Researcher: What surface does this nanobody cover on its target, zebrafish WD repeat domain-containing protein 83 (wdr83)?

Target sequence: MAFPQPRPQAPQLPQHLWRTVDCQQGAVRAVRFNADGNYLLTCGSDKSLKLWSVSRGTLLKTYSGHGYEVLDADGSYDNSQLCSCSSDKTVILWDVASGQVTRKLRGHAGKVNCVQFNEEATVMLSGSIDGTVRCWDTRSRRMEPIQILDESQDGISSLKVSEHELLTGSVDGRVRRYDLRMGQLQVDYIGSPITCVCFSRDGQCTLSSSLDSTVRLLDKSTGEMLGEYSGHVNKGYKLDCCLTDKDTHVLSCSEDGHVYYWDLVEGSLTLKLPVGKAVVQSLSFHPTEPRLLTSMEGRVQVWGAEPEDAAENES

Starting nanobody: QVQLVETGGGLVQPGGSLRLSCTASGFIFKTYWMSWVRQAPGKGLEWLSGISNGKTETYYADSVKGRFTISRDNAKNTLYLQMNSLQPDDTAVYFCARLPDTWNQPYGSFDYWGQGTQVTVSS

Co-folded model of the target and the binder:
């Protein structure tokens, strides 16, 4: 008796619009899920940071204190703290519940493009157009960074922290991976200004986007290129890229108003999601579910893998 | 106050060379991308070249690639354009321009530029 041949299961990809949020923050420069994916952060050109409920699409709190555009933000694992960075050259640590500024950290010589907590939220890491990454102790009253990384020859565009590793992307066309315990540095040369970096969910690969309109997947340990994804437009904007919740697809923002999806392994375009008619500047993928956030101008959209259920009308 | 002052223009014969300079003040020069643009008589603005704040990345319009070289000295707050193999259709007013302090407007939205320097290429 022959067994049925196994069918590949189509991955669930967020392609159905669930919500549109008009943030009233001017342009939204970055959109981010919090650690558990129940909340989202919006970084406004109007100088505000806002926290929203993903499921309800409702504003929970506005954080005011930056002097210019907010360019990036992150939430601590326990939802008690936020960090943000801005064109005002500062990093701010916020108390979530009170909305109060806990610290406003100065030292960068130019706009701060990226910020993230480490896993324990004991450190904030910030990257600036000044070419430095700065490490800040969240528990200390000291206003000086505990470490400055200055290996980059040009501005820092993106950073991500995973366990004891720091991944950075620079305008100098290099992706750098620091082992923060051992003080080791690995450098991968991409050859075009990097706009976004991230780790794969299993921690074995790195992903980078660059201004040559190409996203590249590298083996973390060897630096070998495992995949190359193109067809989108990234020529002059700091656009986000990511992997899906199960590492099945690569995503990128695009200047043509779409989010592009490629099969991770085969490299083929799976979906060209129409978001709108302007630059899609930021995206964030849910930590564990097939759910996507996009920002385009002043609007954030939440996308799911299934249409919203209208079956409640059937009884 | 942001100021950009271009110098180094003049009259040159076809096939000649010029080096333009742009001195910047009123902002932290090394944290901004910079560009050269030109305007020929009776024409619109033409973007020529751009350079990243750390100078590791340079970009050129097809019309000048291979003939013009952009560079910068961040210690002297100065942007340069070396122009070689000049032809009569390179005659224009040349401007240095600052890109905004965001990545979302890298080519066509300059927030400051200078008064320009005249370059004339004729026999």
């Amino acid at each position: 008796m022959a067994f049925p041949q196994p069918r590949p299961q189509a991955p669930q990809l967020p392609q159905h619009l669930w919500r549109t949020v008009d943030c009233q923050q001017g342009a939204v420069r970055a959109v981010r899920f919090n650690a558990d994916g129940n909340y989202l952060l919006t970084c406004g050109s109007d100088k505000s940071l806002k926290l929203w409920s993903v499921s309800r699409g409702t504003l929970l709190k506005t954080y005011s204190g930056h002097g210019y555009e907010v360019l990036d933000a992150d939430g601590s694992y326990d939802n008690s703290q936020l960090c943000s960075c801005s064109s005002d050259k500062t990093v701010i640590l916020w108390d979530v519940a009170s909305g109060q500024v806990t610290r406003k950290l100065r030292g960068h010589a130019g706009k701060v493009n990226c910020v993230q907590f480490n896993e324990e939220a004991t450190v904030m890491l910030s990257g600036s157009i000044d070419g430095t990454v700065r490490c800040w102790d969240t528990r200390s009253r000291r206003m000086e960074p505990i470490q400055i990384l200055d290996e980059s020859q040009d501005g820092i565009s993106s950073l991500k922290v995973s366990e004891h590793e720091l991944l950075t992307g620079s305008v100098d066309g290099r992706v750098r991976r620091y082992d923060l315990r051992m003080g080791q540095l690995q450098v991968d040369y991409i050859g075009s200004p990097i706009t976004c970096v991230c780790f794969s969910r299993d921690g074995q690969c790195t992903l980078s986007s660059s201004l040559d309109s190409t996203v590249r997947l590298l083996d973390k340990s060897t630096g070998e290129m495992l995949g190359e994804y193109s067809g989108h437009v990234n020529k002059g904007y700091k656009l986000d890229c990511c992997l899906t919740d199960k590492d099945t697809h690569v995503l990128s923002c695009s200047e043509d108003g779409h989010v592009y999806y490629w099969d991770l392994v085969e490299g083929s375009l799976t979906l060209k999601l129409p978001v709108g008619k302007a630059v899609v500047q930021s995206l964030s993928f849910h930590p564990t579910e097939p759910r996507l956030l996009t920002s385009m101008e002043g609007r954030v959209q939440v996308w799911g893998a299934e249409p919203e259920d209208a079956a409640e009308n059937e009884s | 106050q942001v100021q950009l002052v271009e110098t180094g223009g003049g009259l040159v014969q076809p096939g000649g060379s010029l080096r333009l300079s742009c001195t910047a003040s009123g902002f932290i020069f090394k944290t901004y991308w910079m560009s050269w643009v030109r305007q020929a008589p009776g024409k619109g603005l033409e973007w020529l070249s751009g350079i990243s704040n750390g100078k590791t990345e340079t970009y050129y319009a097809d019309s000048v690639k291979g003939r013009f070289t952009i560079s910068r000295d961040n210690a002297k707050n100065t942007l340069y354009l070396q122009m070689n193999s000049l032809q009569p259709d390179d005659t224009a007013v040349y401007f240095c321009a600052r890109l905004p302090d965001t990545w979302n407007q890298p080519y066509g939205s300059f927030d400051y530029w200078g008064q320009g320097t005249q370059v004339t290429v004729s026999s």

Modeller: It covers a patch of loops and adjoining strands where charged and apolar side chains mix. All structures and binding outcomes here are computed, and none is measured. Numbering is sequential along each chain, not an antibody scheme. Each step is compared with the incumbent, the best design so far.

Researcher: The first replacement is S52R, in the binder's CDR2 loop. What happens?

Modeller: It is predicted to diminish binding, so the starting design stays. Neither version docks reliably, leaving no contacts to explain the result.

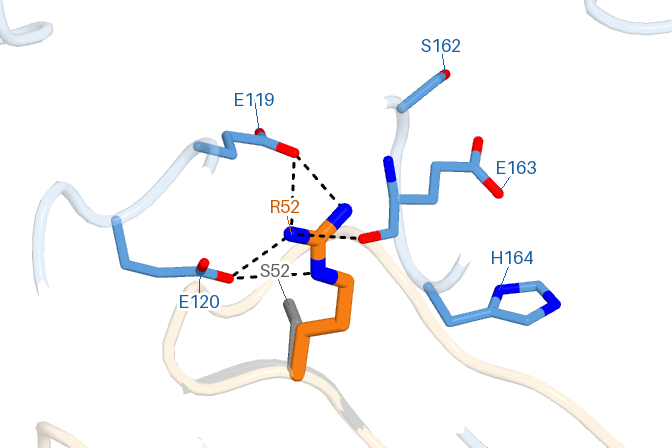
S52R near target E119, E120 and E163, with the old binder laid onto the new pose, the old side chain gray, the new one orange and target residues blue. In every panel, a dashed line is a polar contact in that particular model; some don't hold up in repeat predictions, and the text doesn't count them.

Researcher: What about I28T in CDR1 together with N53S in CDR2?

Modeller: The pair ranks far higher and becomes the incumbent. The binder now has a well-defined pose, with S53 hydrogen-bonding to target D154 and T28 grazing target K89 and A109. A small hydroxyl suits an aspartate partner, but this step cannot divide the credit between the replacements.

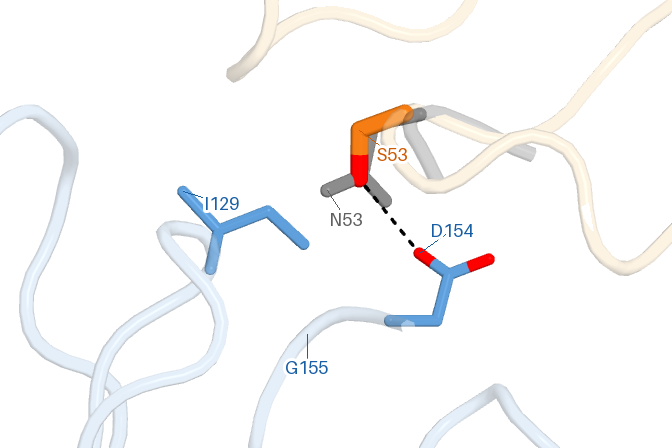
N53S with target I129, D154 and G155.

Researcher: And S52R on this background?

Modeller: The modelled interaction gets far weaker, and serine stays. S52 hydrogen-bonds to target D154, whereas the arginine variant has no dependable pose. Arginine could complement that acid's charge, so the likely problem is room.

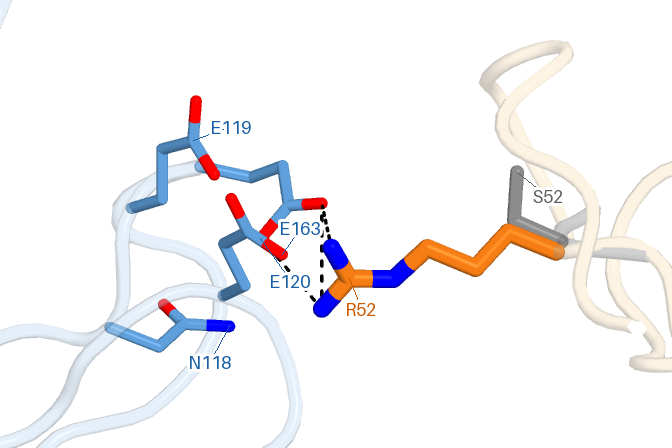
S52R near target N118, E119, E120 and E163, with the old binder laid onto the new pose.

Researcher: How does K30R in CDR1 fare?

Modeller: Predicted binding is slightly improved, and R30 is carried forward. Lysine just brushes target A109, while arginine also reaches D130. Its broader charged tip may suit that acidic loop.

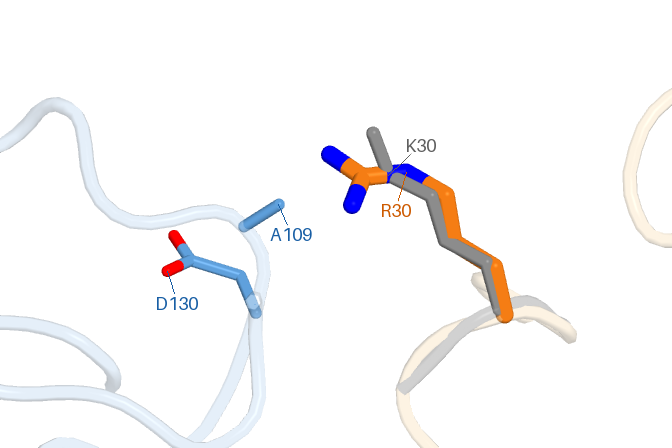
K30R with target A109 and D130.

Researcher: What if T28I restores the CDR1 isoleucine?

Modeller: That ranks lower, so T28 stays. Isoleucine rests against target A109, which threonine only skims, and binder W103 and N104 gain contacts. However, binder T31 leaves target I129, the K55 backbone loses its bond to target D154, and binder D101 approaches the like-charged target E69. Closer local packing may cost a better fit elsewhere.

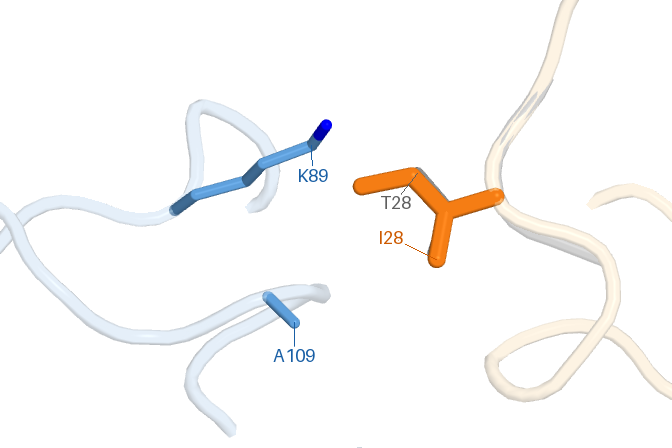
T28I with target K89 and A109.

Researcher: What does K55G do in CDR2?

Modeller: It is predicted to boost binding and joins the incumbent. Both residues hydrogen-bond to target D154 through their backbone, so that contact needs no lysine side chain. Binder R30 also gains a hydrogen bond to the backbone of target D130. Glycine may let the turn settle more easily.

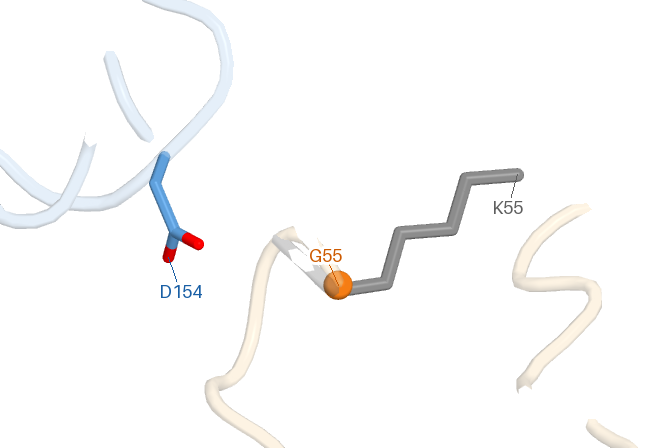
K55G with target D154.

Researcher: And Q105Y, in CDR3?

Modeller: Predicted binding is essentially unchanged, and Q105 stays. Glutamine lightly touches target Y237, while tyrosine makes a backbone-to-backbone hydrogen bond with target G236, and binder N104 settles against target Y237. Losses may offset this: R30 gives up its new bond, and binder W103 leaves target S157 and V171.

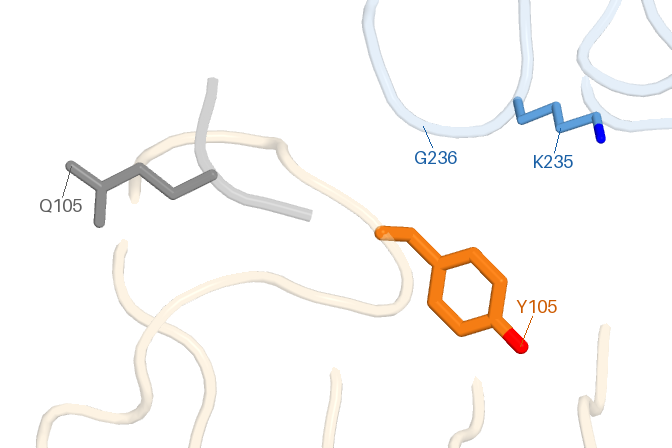
Q105Y near target K235 and G236, with the old binder laid onto the new pose.

Researcher: Back in CDR2, what comes of E57H?

Modeller: It ranks about level, so the incumbent holds. Glutamate lies against target V171 and P193, and histidine keeps only P193. Polar contacts appear elsewhere, including a salt bridge from binder D101 to target R29, but binder T31 and W103 lose some packing. The trade appears even.

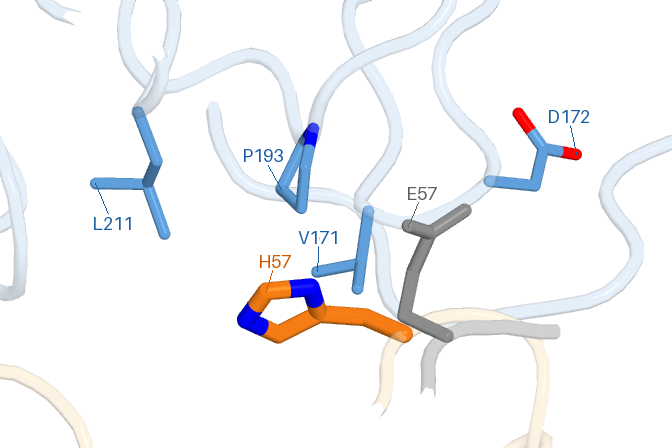
E57H with target V171, D172, P193 and L211.

Researcher: What about R30T in CDR1?

Modeller: This variant is predicted to bind more weakly, and arginine is retained. Arginine bonds to the backbone of target D130, while threonine, probably too short, makes no lasting contact. Binder W103 also gains target N113 but loses L211 and Y237, so the cost may extend beyond CDR1.

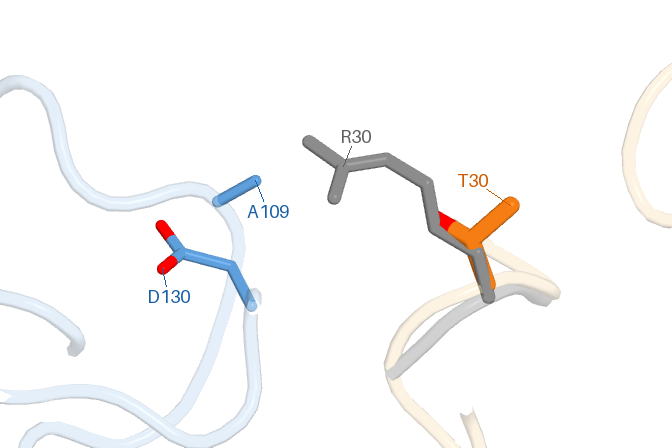
R30T with target A109 and D130.

Researcher: How does the step with E57Y in CDR2 go?

Modeller: The modelled interaction gets stronger, making this the incumbent. Tyrosine keeps target P193 and exchanges V171 for L211. Its large ring plausibly covers the apolar proline and leucine better than glutamate or histidine can. The gain comes despite binder R30 losing its bond to target D130 and binder T31 leaving target I129.

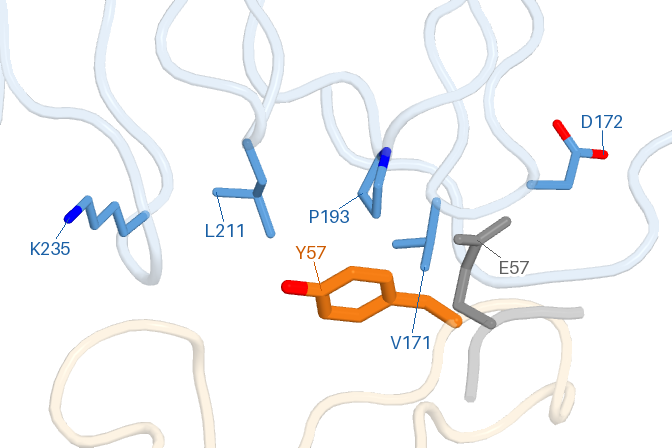
E57Y with target V171, D172, P193, L211 and K235.

Researcher: And S52N in the same loop?

Modeller: Predicted binding is sharply reduced, so S52 stays. Serine bonds to target D154, but with asparagine no reliable pose emerges. Since this modest enlargement fares badly too, the position probably has very little spare room.

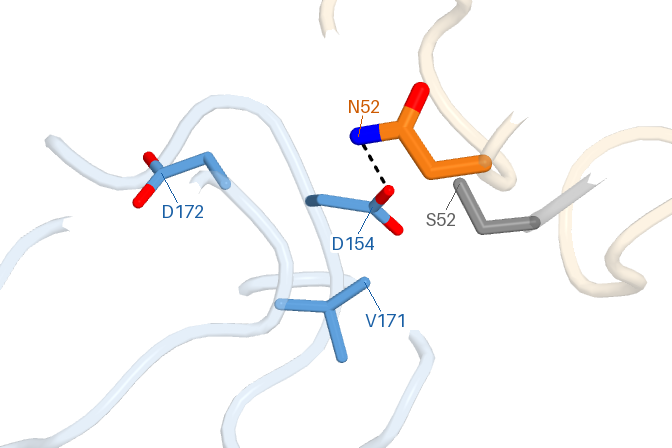
S52N with target D154, V171 and D172.

Researcher: What does G55N do to that turn?

Modeller: The ranking hardly moves, and glycine is kept. Its backbone bond to target D154 gives way to a glancing contact, while CDR3 gains some contacts and binder S53 and W103 lose some packing. Glycine and asparagine both tolerate turn geometries that lysine adopts less readily, which may explain their similar standing.

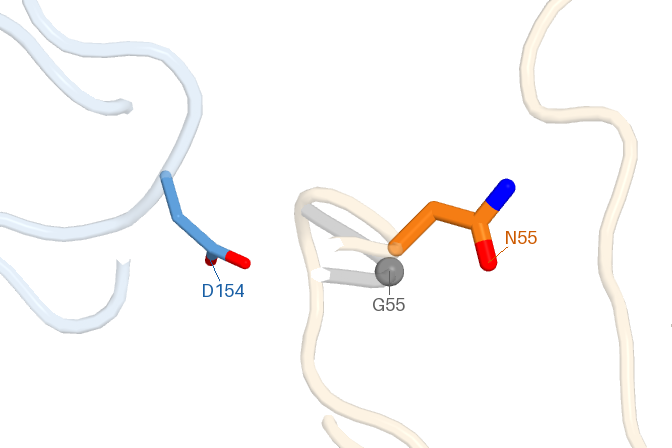
G55N with target D154.

Researcher: What follows from N104H in CDR3?

Modeller: The design is predicted to bind slightly more tightly and becomes the incumbent. Asparagine hydrogen-bonds to target R29 and Q281 and, through its backbone, to Y237. Histidine instead leans against R29 and Q281. Meanwhile, the binder's W103 backbone gains a bond to target Q281, and binder Y107 meets target Y237. Together these seem to just outweigh the lost bonds.

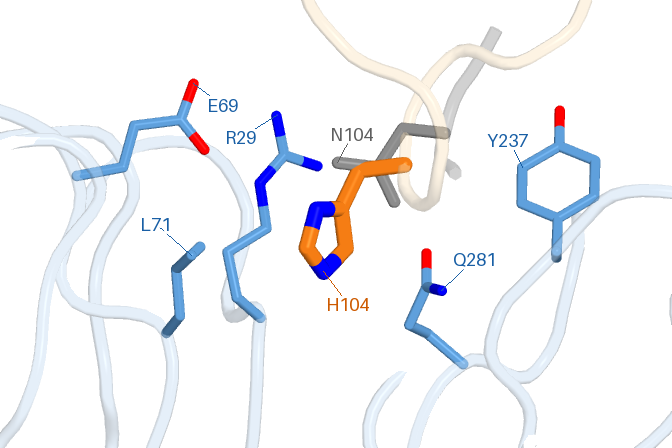
N104H with target R29, E69, L71, Y237 and Q281.

Researcher: And W103Y with H104M, both in CDR3?

Modeller: Together they are predicted to diminish binding, and neither is kept. W103 nestles among target S157, V171, T195, L211, Y237 and K238. Tyrosine lies instead toward target R29, L71 and Q281, near histidine's former place, while methionine takes over part of the tryptophan's site. The salt bridge from binder D101 to target R29 also goes. Poorer filling of that site is plausible, but neither replacement can be blamed alone.

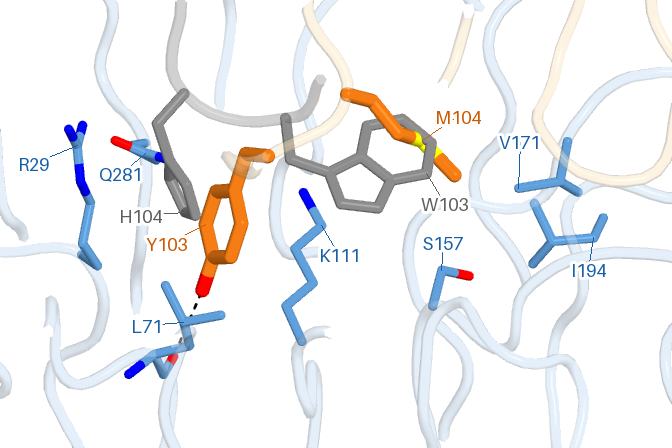
W103Y and H104M with target R29, L71, K111, S157, V171 and Q281.

Researcher: What about Y107K, also in CDR3?

Modeller: Predicted binding stays about the same, and so the incumbent stands. Tyrosine rests on target Y237, whereas lysine finds no steady partner, and binder W103 loses its backbone bonds to target K238 and Q281. The contacts do not explain why this costs so little.

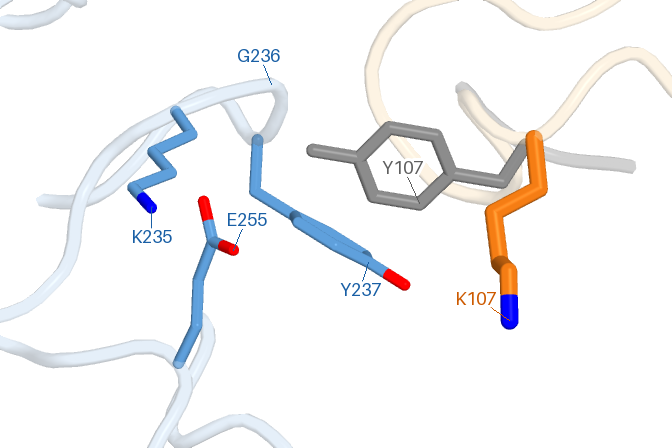
Y107K with target K235, G236, Y237 and E255.

Researcher: Which design ranks highest overall?

Modeller: The one carrying I28T, K30R, N53S, K55G, E57Y and N104H. It ranks far above the start, and its interface is predicted with confidence.

Its sequence: QVQLVETGGGLVQPGGSLRLSCTASGFTFRTYWMSWVRQAPGKGLEWLSGISSGGTYTYYADSVKGRFTISRDNAKNTLYLQMNSLQPDDTAVYFCARLPDTWHQPYGSFDYWGQGTQVTVSS

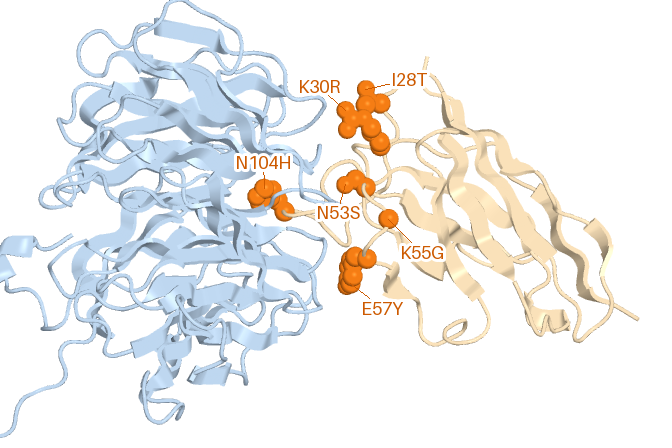
The whole final complex, with the target pale blue, the binder pale orange and side chains that differ from the start as orange spheres.

Researcher: So what does this target want from a binder?

Modeller: The predictions favor a compact CDR2 turn that surrounds target D154 with hydrogen bonds, from binder S52, S53 and T56 and the backbones of G54 and G55. Asparagine is tolerated at 55. Beside the turn, they favor tyrosine at 57, against target P193 and L211. In CDR1, where T31 rests on target A109, G110 and D130, they prefer threonine at 28 and, narrowly over lysine, arginine at 30.

In CDR3, the favored arrangement spreads the large ring of W103 across target V171, L211 and Y237, sets H104 against target R29 and Q281, and pairs D101 with target R29. Binder positions 105 and 107 accept the replacements tried without gain. The predictions argue against isoleucine at 28, threonine at 30, the W103Y and H104M pair and, above all, replacing serine 52 with something larger.